Mutating a nanobody against a DUF4429 domain-containing protein

The target was a DUF4429 domain-containing protein: MASATDLFLSGDHEHAKQLVHAALIAQGFEVSLTPTRGFHARRGSQALTVLFGGLAGGKFQITFLIEFMVTEQGLLVARISRNMTGGALKGGAIGAVKTSNAFDETVARLQETLMRDGAFVSRLDHQ

The starting nanobody, numbered sequentially rather than by an antibody scheme, was: QVQLQESGGGLVQPGGSLRLSCAASGTISKKNDMGWYRQAPGKERELVASIAGGSSPLYAESVEGRFTISRDNVKNTLYLQMNSLKPEDTAMYYCRDIDSGSWGQGTQVTVSS

Modelled complex:
């Protein structure tokens, strides 16, 4: 399972960042800017909340970080990563798996949106 | 386990240059993803530059054109050449083997007049 994924993006950089922002919003994330002009994306996980709600009595929330970088050739790259300490600590092995599945689904939906809009170039997963 | 030791930090004037080094102990595959991160006081640690085996380097937008990441697989060493330094570059700089998740202890860079 990837700890982070790089999505290589074509076209105007600000437009590509807007596509990423809009795609995250469309997936139900609450999105805020980071100090480095990336995104924090947060949402509730209804499946994880239901699974753990009767035992722990709380809502489960998923948080991803999106960082924008550039290649030496000027191609924009969006690196999506997850909070590596939150999932394993909050839900044990089951929580870690569900967080990893949510990450994989989020990346897949981002990639699909970017491909549909013609902005996707390639993908690189980090272990 | 890979152990990482950073060096080359220091105090420098704005517009100056520094070259950071990260020596790795043990055997590192030249295919490992390596990176430099930095953390300013009160801020989250952020990626500055990364280099993957077989891929071009990536840079944070804030350092693009000023910083150059490189590696010497013979010396088992990762470098960060930092040019045109700004006060905003002041931070503790960490070397990371991204594949293993190992961190170095950090080296302080301070850019001040």
């Amino acid at each position: 399972m990837a700890s982070a994924t790089d999505l290589f993006l074509s076209g105007d950089h600000e437009h590509a960042k807007q596509l990423v922002h809009a795609a995250l919003i469309a997936q139900g994330f609450e999105v805020s800017l980071t100090p480095t002009r990336g995104f924090h994306a947060r949402r509730g996980s209804q499946a994880l909340t239901v699974l753990f709600g009767g035992l722990a009595g709380g809502k489960f929330q998923i948080t991803f970080l999106i960082e924008f970088m550039v290649t030496e050739q000027g191609l924009l790259v969006a690196r999506i990563s997850r909070n590596m300490t939150g999932g394993a600590l909050k839900g044990g092995a089951i929580g870690a798996v569900k967080t990893s599945n949510a990450f994989d689904e989020t990346v897949a939906r981002l990639q699909e949106t970017l491909m549909r809009d013609g902005a996707f170039v390639s993908r690189l997963d980090h272990q | 386990q890979v152990q990482l030791q950073e060096s080359g930090g220091g105090l420098v004037q704005p517009g100056g240059s520094l070259r950071l080094s990260c020596a790795a102990s043990g055997t590192i595959s030249k295919k490992n993803d390596m990176g430099w991160y930095r953390q300013a006081p009160g801020k989250e640690r952020e990626l500055v530059a990364s280099i993957a085996g077989g891929s071009s380097p990536l840079y944070a937008e804030s350092v693009e054109g000023r910083f150059t990441i490189s590696r010497d697989n013979v010396k088992n060493t990762l470098y960060l050449q930092m040019n045109s330094l700004k006060p905003e570059d002041t931070a503790m700089y960490y070397c990371r083997d991204i594949d293993s998740g190992s961190w170095g202890q950090g080296t302080q860079v301070t850019v001040s007049s």

All structures and effects on binding were computed with a model, and none was measured.

1. The first mutation, P57I, replaced a CDR2 proline that rested against target E72. The mutant was predicted to bind more weakly than its parent, the starting nanobody, and was set aside. It could not be placed reliably on the target, so no contacts explained the loss, though the rigid proline may have helped to shape the loop.

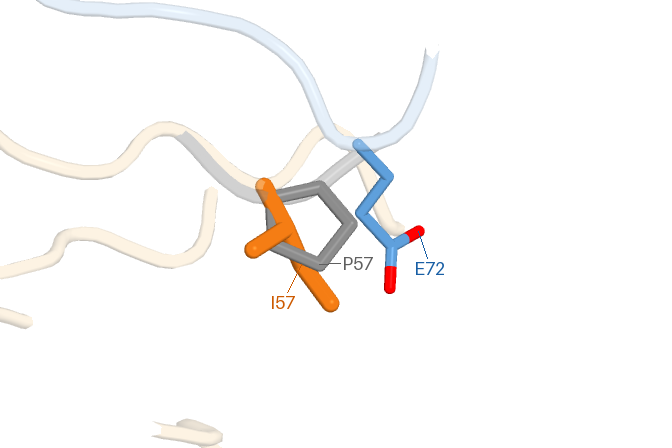
P57I beside target E72, with the old side chain in gray, the new one in orange and target residues in blue. Only one of the repeated predictions is pictured each time, with dashes for its possible hydrogen bonds; the text follows the consensus of the predictions, so the two can differ.

2. Y59F removed the hydroxyl from a CDR2 tyrosine that lay against target E72 and shared a backbone-to-backbone hydrogen bond with target V70. Predicted affinity stood above that of the parent, and Y59F was carried forward. Phenylalanine kept both interactions, so the contacts alone did not account for the gain. Possibly the hydroxyl had been costly to strip of water and offered nothing in return.

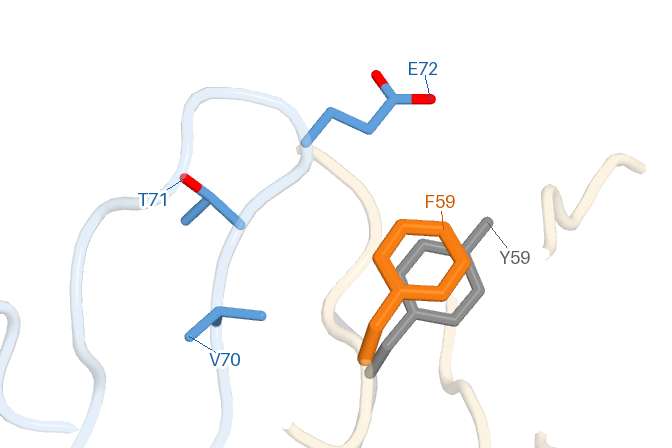
Y59F with target V70, T71 and E72.

3. L58R put a positive charge in place of a CDR2 leucine nestled against target M69, T71 and V77. For modelled binding, the mutation was harmful, and the Y59F parent stayed. The arginine formed a salt bridge with target D6 and touched target F8, M69 and V77, but came close to the like charge of target R79. Elsewhere, binder E61 gained a hydrogen bond to target H13, while binder D33 lost its bond to target H126. Repulsion and a charge on a largely nonpolar patch probably outweighed the additions.

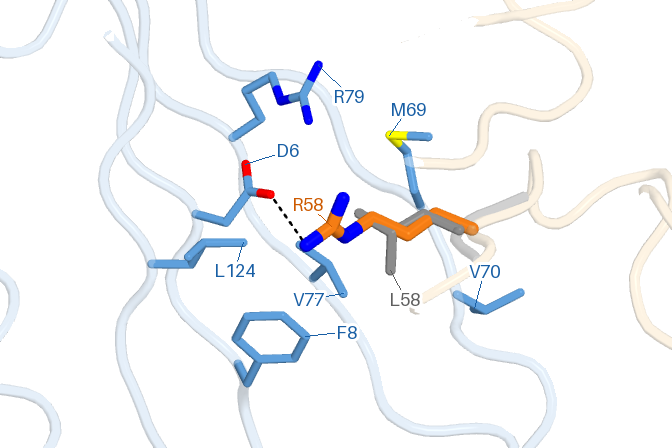
L58R among target D6, F8, M69, V77 and R79.

4. S50Y and F59I came together in CDR2. Binder S50, hydrogen-bonded to target R79 at the start, only grazed it in this parent, while F59 contacted target V70 and E72. The pair yielded a binder expected to grip the target far less firmly, and both were dropped. No dependable bound structure emerged. Crowding by tyrosine or loss of the ring at 59 could have been responsible.

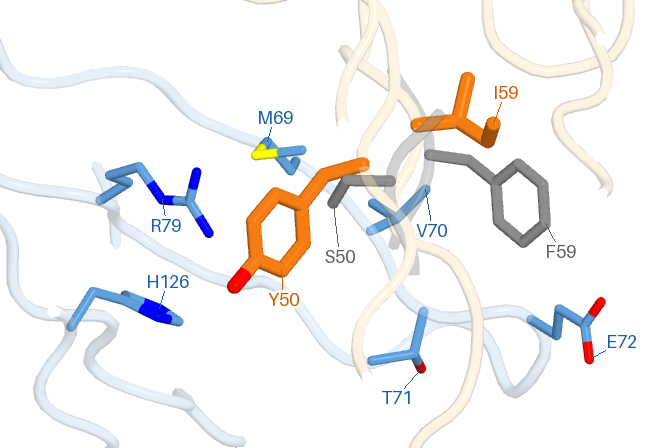
S50Y and F59I with target M69, V70, E72 and R79.

5. The next mutant combined S50T, at the serine skimming target R79, with L58D, at the leucine covering target M69, T71 and V77. Against the parent, it lost heavily on predicted binding and was discarded. Its position on the target was uncertain. A carboxylate would plausibly suit the nonpolar patch poorly, although the threonine's share of the loss was unknown.

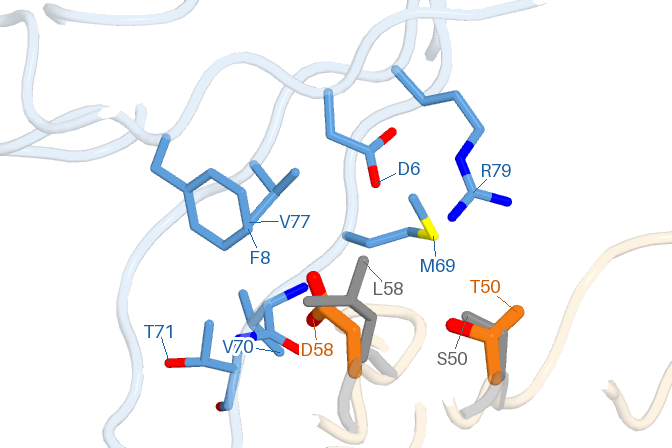
S50T and L58D laid onto the parent's pose, near target M69, T71, V77 and R79.

6. A52M lengthened a CDR2 alanine that had no consistent contact with the target. Per the model, it probably left affinity about the same, and the parent was retained. The methionine reached target H126, but this contact apparently brought little net benefit, perhaps because a flexible side chain pays a price for being held still.

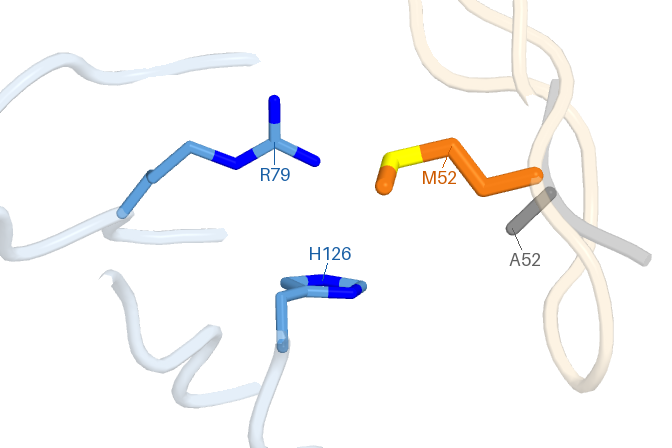
A52M with target R79 and H126.

7. D33V replaced the CDR1 aspartate that hydrogen-bonded to target H126. This mutant was predicted to show far weaker binding than the parent and was not kept. The model found no convincing way to seat it. Valine is branched and nonpolar, so it presumably could not fill the carboxylate's polar role.

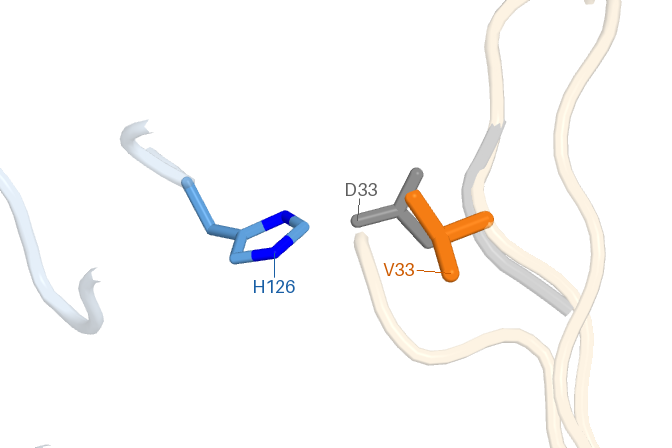
D33V laid onto the parent's pose, beside target H126.

8. D33A trimmed the same partner of target H126 to a methyl group. Computed affinity fell far below that of the parent, so D33 stayed. Again the complex was poorly defined. Since alanine is small, the loss of aspartate seemed a better explanation for both results than crowding by valine.

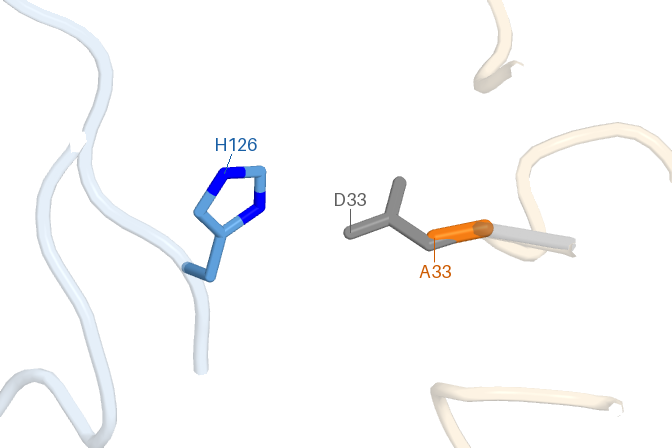
D33A superimposed on the parent's pose, with target H126.

9. S50P exchanged the serine at the fringe of target R79 for proline. For predicted binding, this was beneficial, and the new parent carried S50P and Y59F. The proline ring settled against target M69 and R79, and that closer fit likely supplied the gain. Binder D33 lost its hydrogen bond to target H126, suggesting that this particular bond was dispensable.

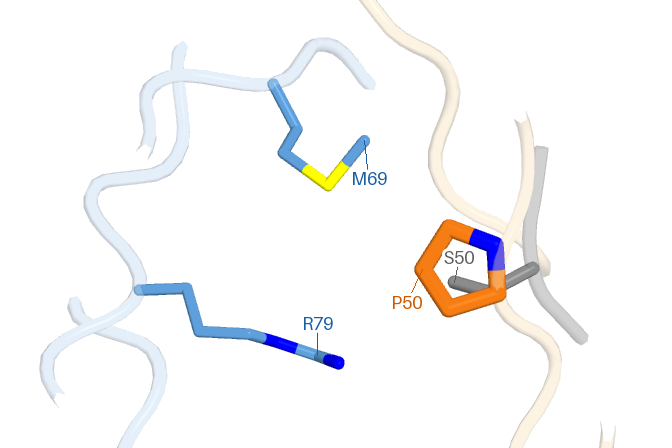
S50P with target M69 and R79.

10. D33S was paired with L58Y. Binder D33 now only brushed target H126, while L58 still lay on target M69, T71 and V77. The resulting binder was modelled as holding the target far less firmly than the parent and was rejected. It had no trustworthy placement. Tyrosine may have been too large for the leucine's site, but this mutant could not separate the two mutations.

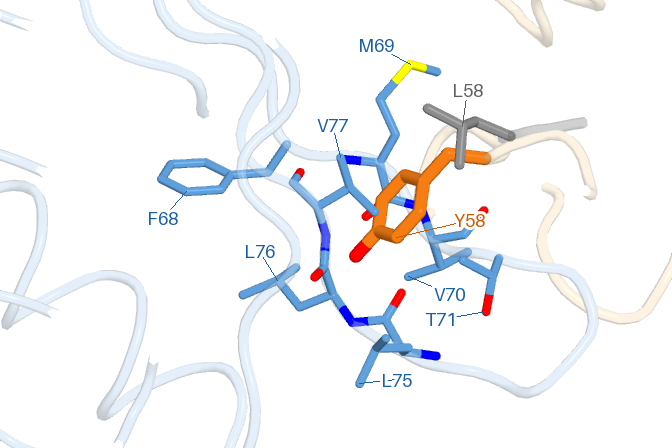
L58Y laid onto the parent's pose, near target M69, T71 and V77.

11. L58R was tried again, now alongside P50, removing the leucine that touched target M69, T71 and V77. It lost to the parent by a wide margin on computed binding, and L58 remained. This time no reliable complex was obtained. The repulsion from target R79 suggested by the third mutant may have applied here too.

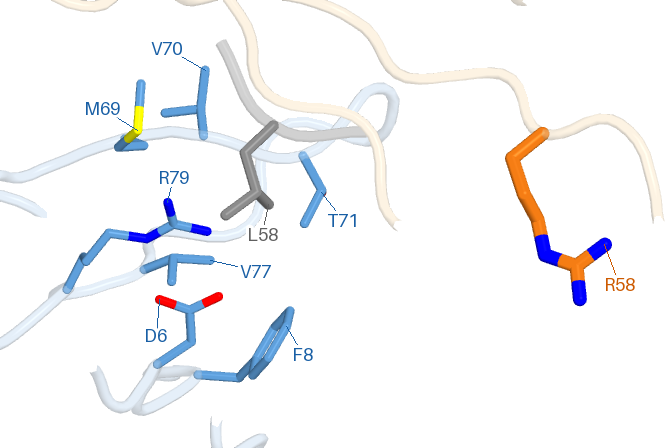
L58R overlaid on the parent's pose, among target D6, F8, M69, V77 and R79.

12. A52M also returned, at an alanine that now lightly touched target H126. Per the model, it probably lowered affinity sharply, and it was not adopted. The methionine lay against both R79 and H126 of the target, so a lack of contact was not the cause. As the same mutation had been neutral with S50, methionine and proline may have competed for room around target R79.

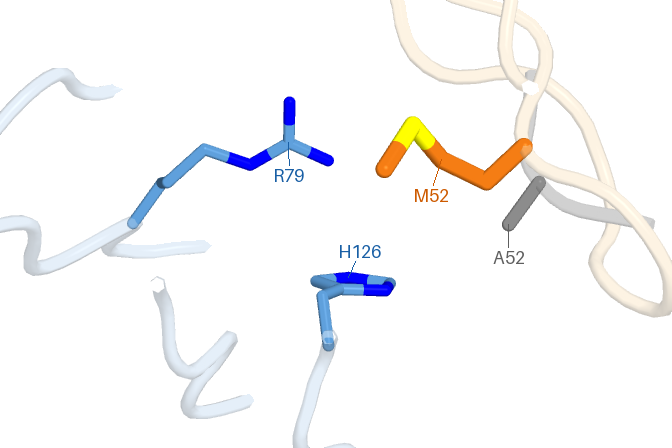
A52M beside target R79 and H126.

13. D33G removed the side chain that made glancing contact with target H126. The mutant was expected to bind much more weakly than the parent and was dropped. Its binding mode was unresolved. So faint a contact hardly explained so large a loss, and the aspartate may instead have mattered through its charge or by shaping CDR1.

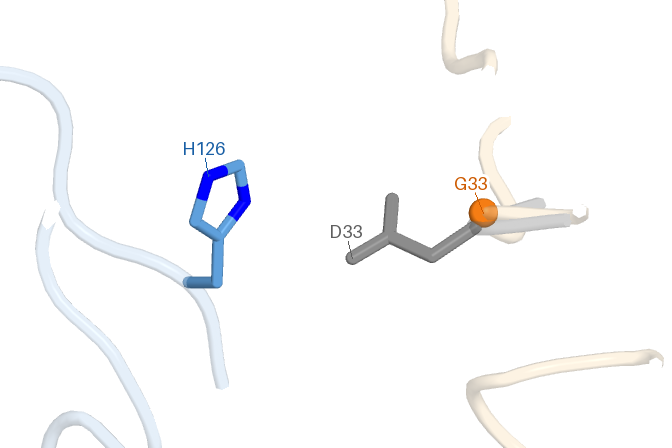
D33G laid onto the parent's pose, near target H126.

14. F59N put a small amide in place of the phenylalanine that leaned on target E72 and bonded through its backbone to target V70. Modelled affinity stood far below the parent's, so F59 was kept. The mutant could not be positioned with confidence. Asparagine probably lacked the broad, flat surface that the ring had offered.

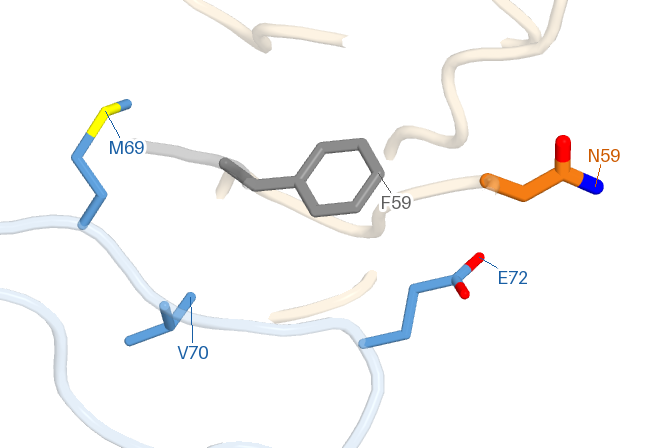
F59N overlaid on the parent's pose, with target M69, V70 and E72.

15. F59S placed a still smaller residue at the same site next to target V70 and E72. For predicted binding, it was very harmful, and the parent stood. Serine preserved the backbone bond to target V70 but no longer lay against target E72, while binder D33 regained its hydrogen bond to target H126. Those hydrogen bonds apparently could not make up for the missing ring.

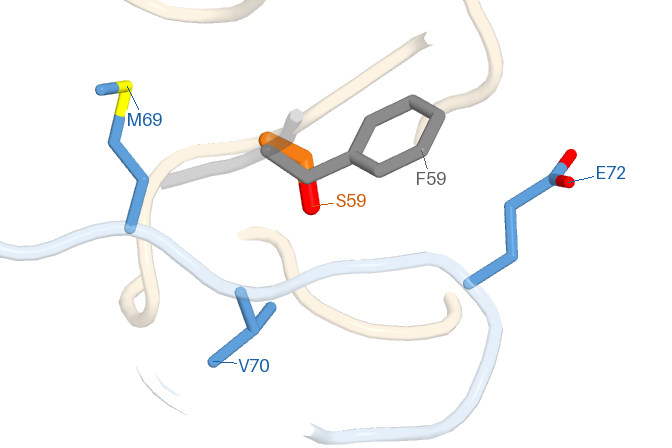
F59S with target M69, V70 and E72.

16. P50V and P57R replaced two prolines, the first resting on target M69 and R79 and the second on target E72. They yielded a binder computed to grip far less firmly than the parent, and neither was retained. Valine scarcely reached target M69 and R79, whereas arginine stayed against target E72 and added a salt bridge to it. Looser contact at 50 or lost rigidity at either site may have outweighed the new charge pair.

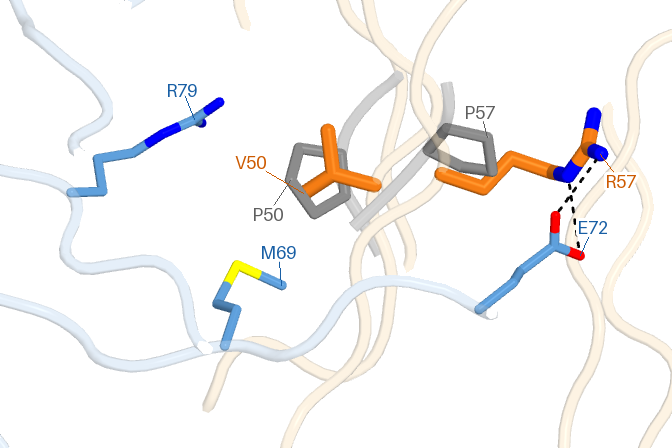
P50V and P57R with target M69, E72 and R79.

17. D33S was next made alone, at the aspartate bordering target H126. Against the parent, it lost badly on predicted binding and was set aside. No clear bound arrangement emerged. Even a small polar residue seemed unable to replace aspartate, and this mutation could by itself have accounted for the tenth mutant's loss.

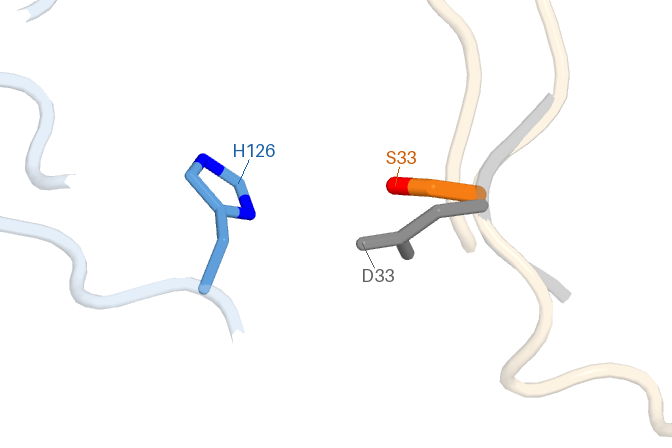
D33S superimposed on the parent's pose, beside target H126.

18. P50D and A52M together changed the proline lying on target M69 and R79 and the alanine just reaching target H126. Per the model, the pair probably boosted affinity, and both joined F59 in the new parent. Binder D50 formed a salt bridge with target R79, and M52 rested on target H126. The twelfth mutant differed only in having proline at 50, so aspartate made the difference when M52 was present, plausibly by pairing with the arginine. Whether methionine helped remained open, because P50D was never tried alone.

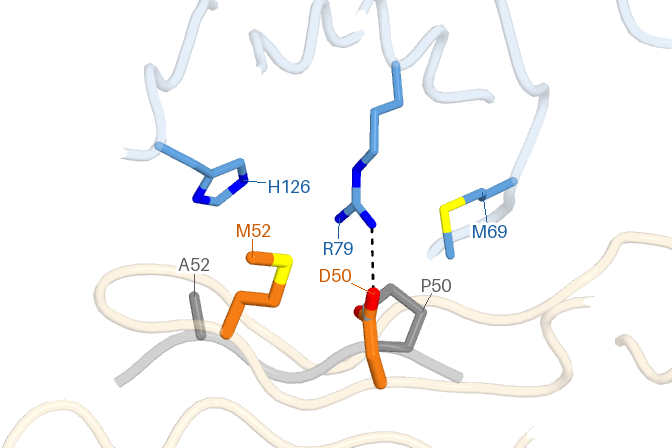
P50D and A52M with target M69, R79 and H126.

19. F59M substituted a flexible nonpolar chain for the ring at the site contacting target V70 and E72. The mutant was predicted to show weaker binding than the parent and was not kept. Methionine maintained the backbone bond to target V70 but gave up the contact with target E72. This suggested that the ring's shape mattered as well as its nonpolar character.

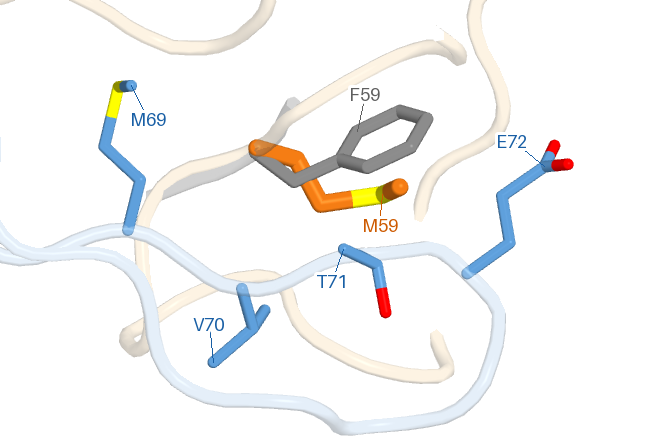
F59M with target M69, V70, T71 and E72.

The best design overall was the eighteenth mutant, which carried S50D, A52M and Y59F relative to the start: QVQLQESGGGLVQPGGSLRLSCAASGTISKKNDMGWYRQAPGKERELVADIMGGSSPLFAESVEGRFTISRDNVKNTLYLQMNSLKPEDTAMYYCRDIDSGSWGQGTQVTVSS

It was predicted to bind far better than the starting nanobody, and its complex was modelled with confidence.

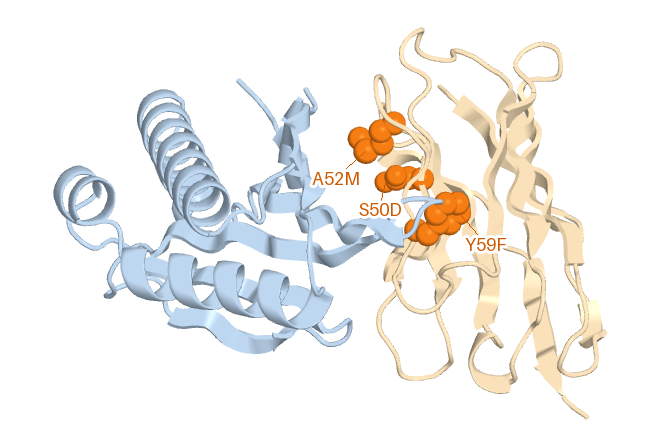
The final complex, with the target in pale blue, the binder in pale orange and the side chains that differ from the start as orange spheres.

For this target, the predictions favored a binder whose CDR2 lay along the strand containing target M69, V70 and T71. At binder position 58 they favored leucine, covering target M69, T71 and V77. At 59 they favored phenylalanine, with its backbone bonded to target V70 and its ring against target E72. Position 50 did best as an aspartate paired with target R79, accompanied by a methionine at 52 whose effect appeared to depend on the residue at 50. The framework, never mutated, completed the modelled interface: binder E44, E46, L47 and E64 touched target P35, T36, M69 and V70 respectively, and binder E61 formed a salt bridge with target K17.

The predictions also favored keeping binder P57 and especially D33, even though the latter's contacts did not explain its importance. They argued against arginine at 58, a nonaromatic residue at 59, and M52 combined with P50. A new salt bridge was no guarantee of better predicted binding, since the mutants that gained one by giving up L58, or P57 along with P50, fell behind their parents.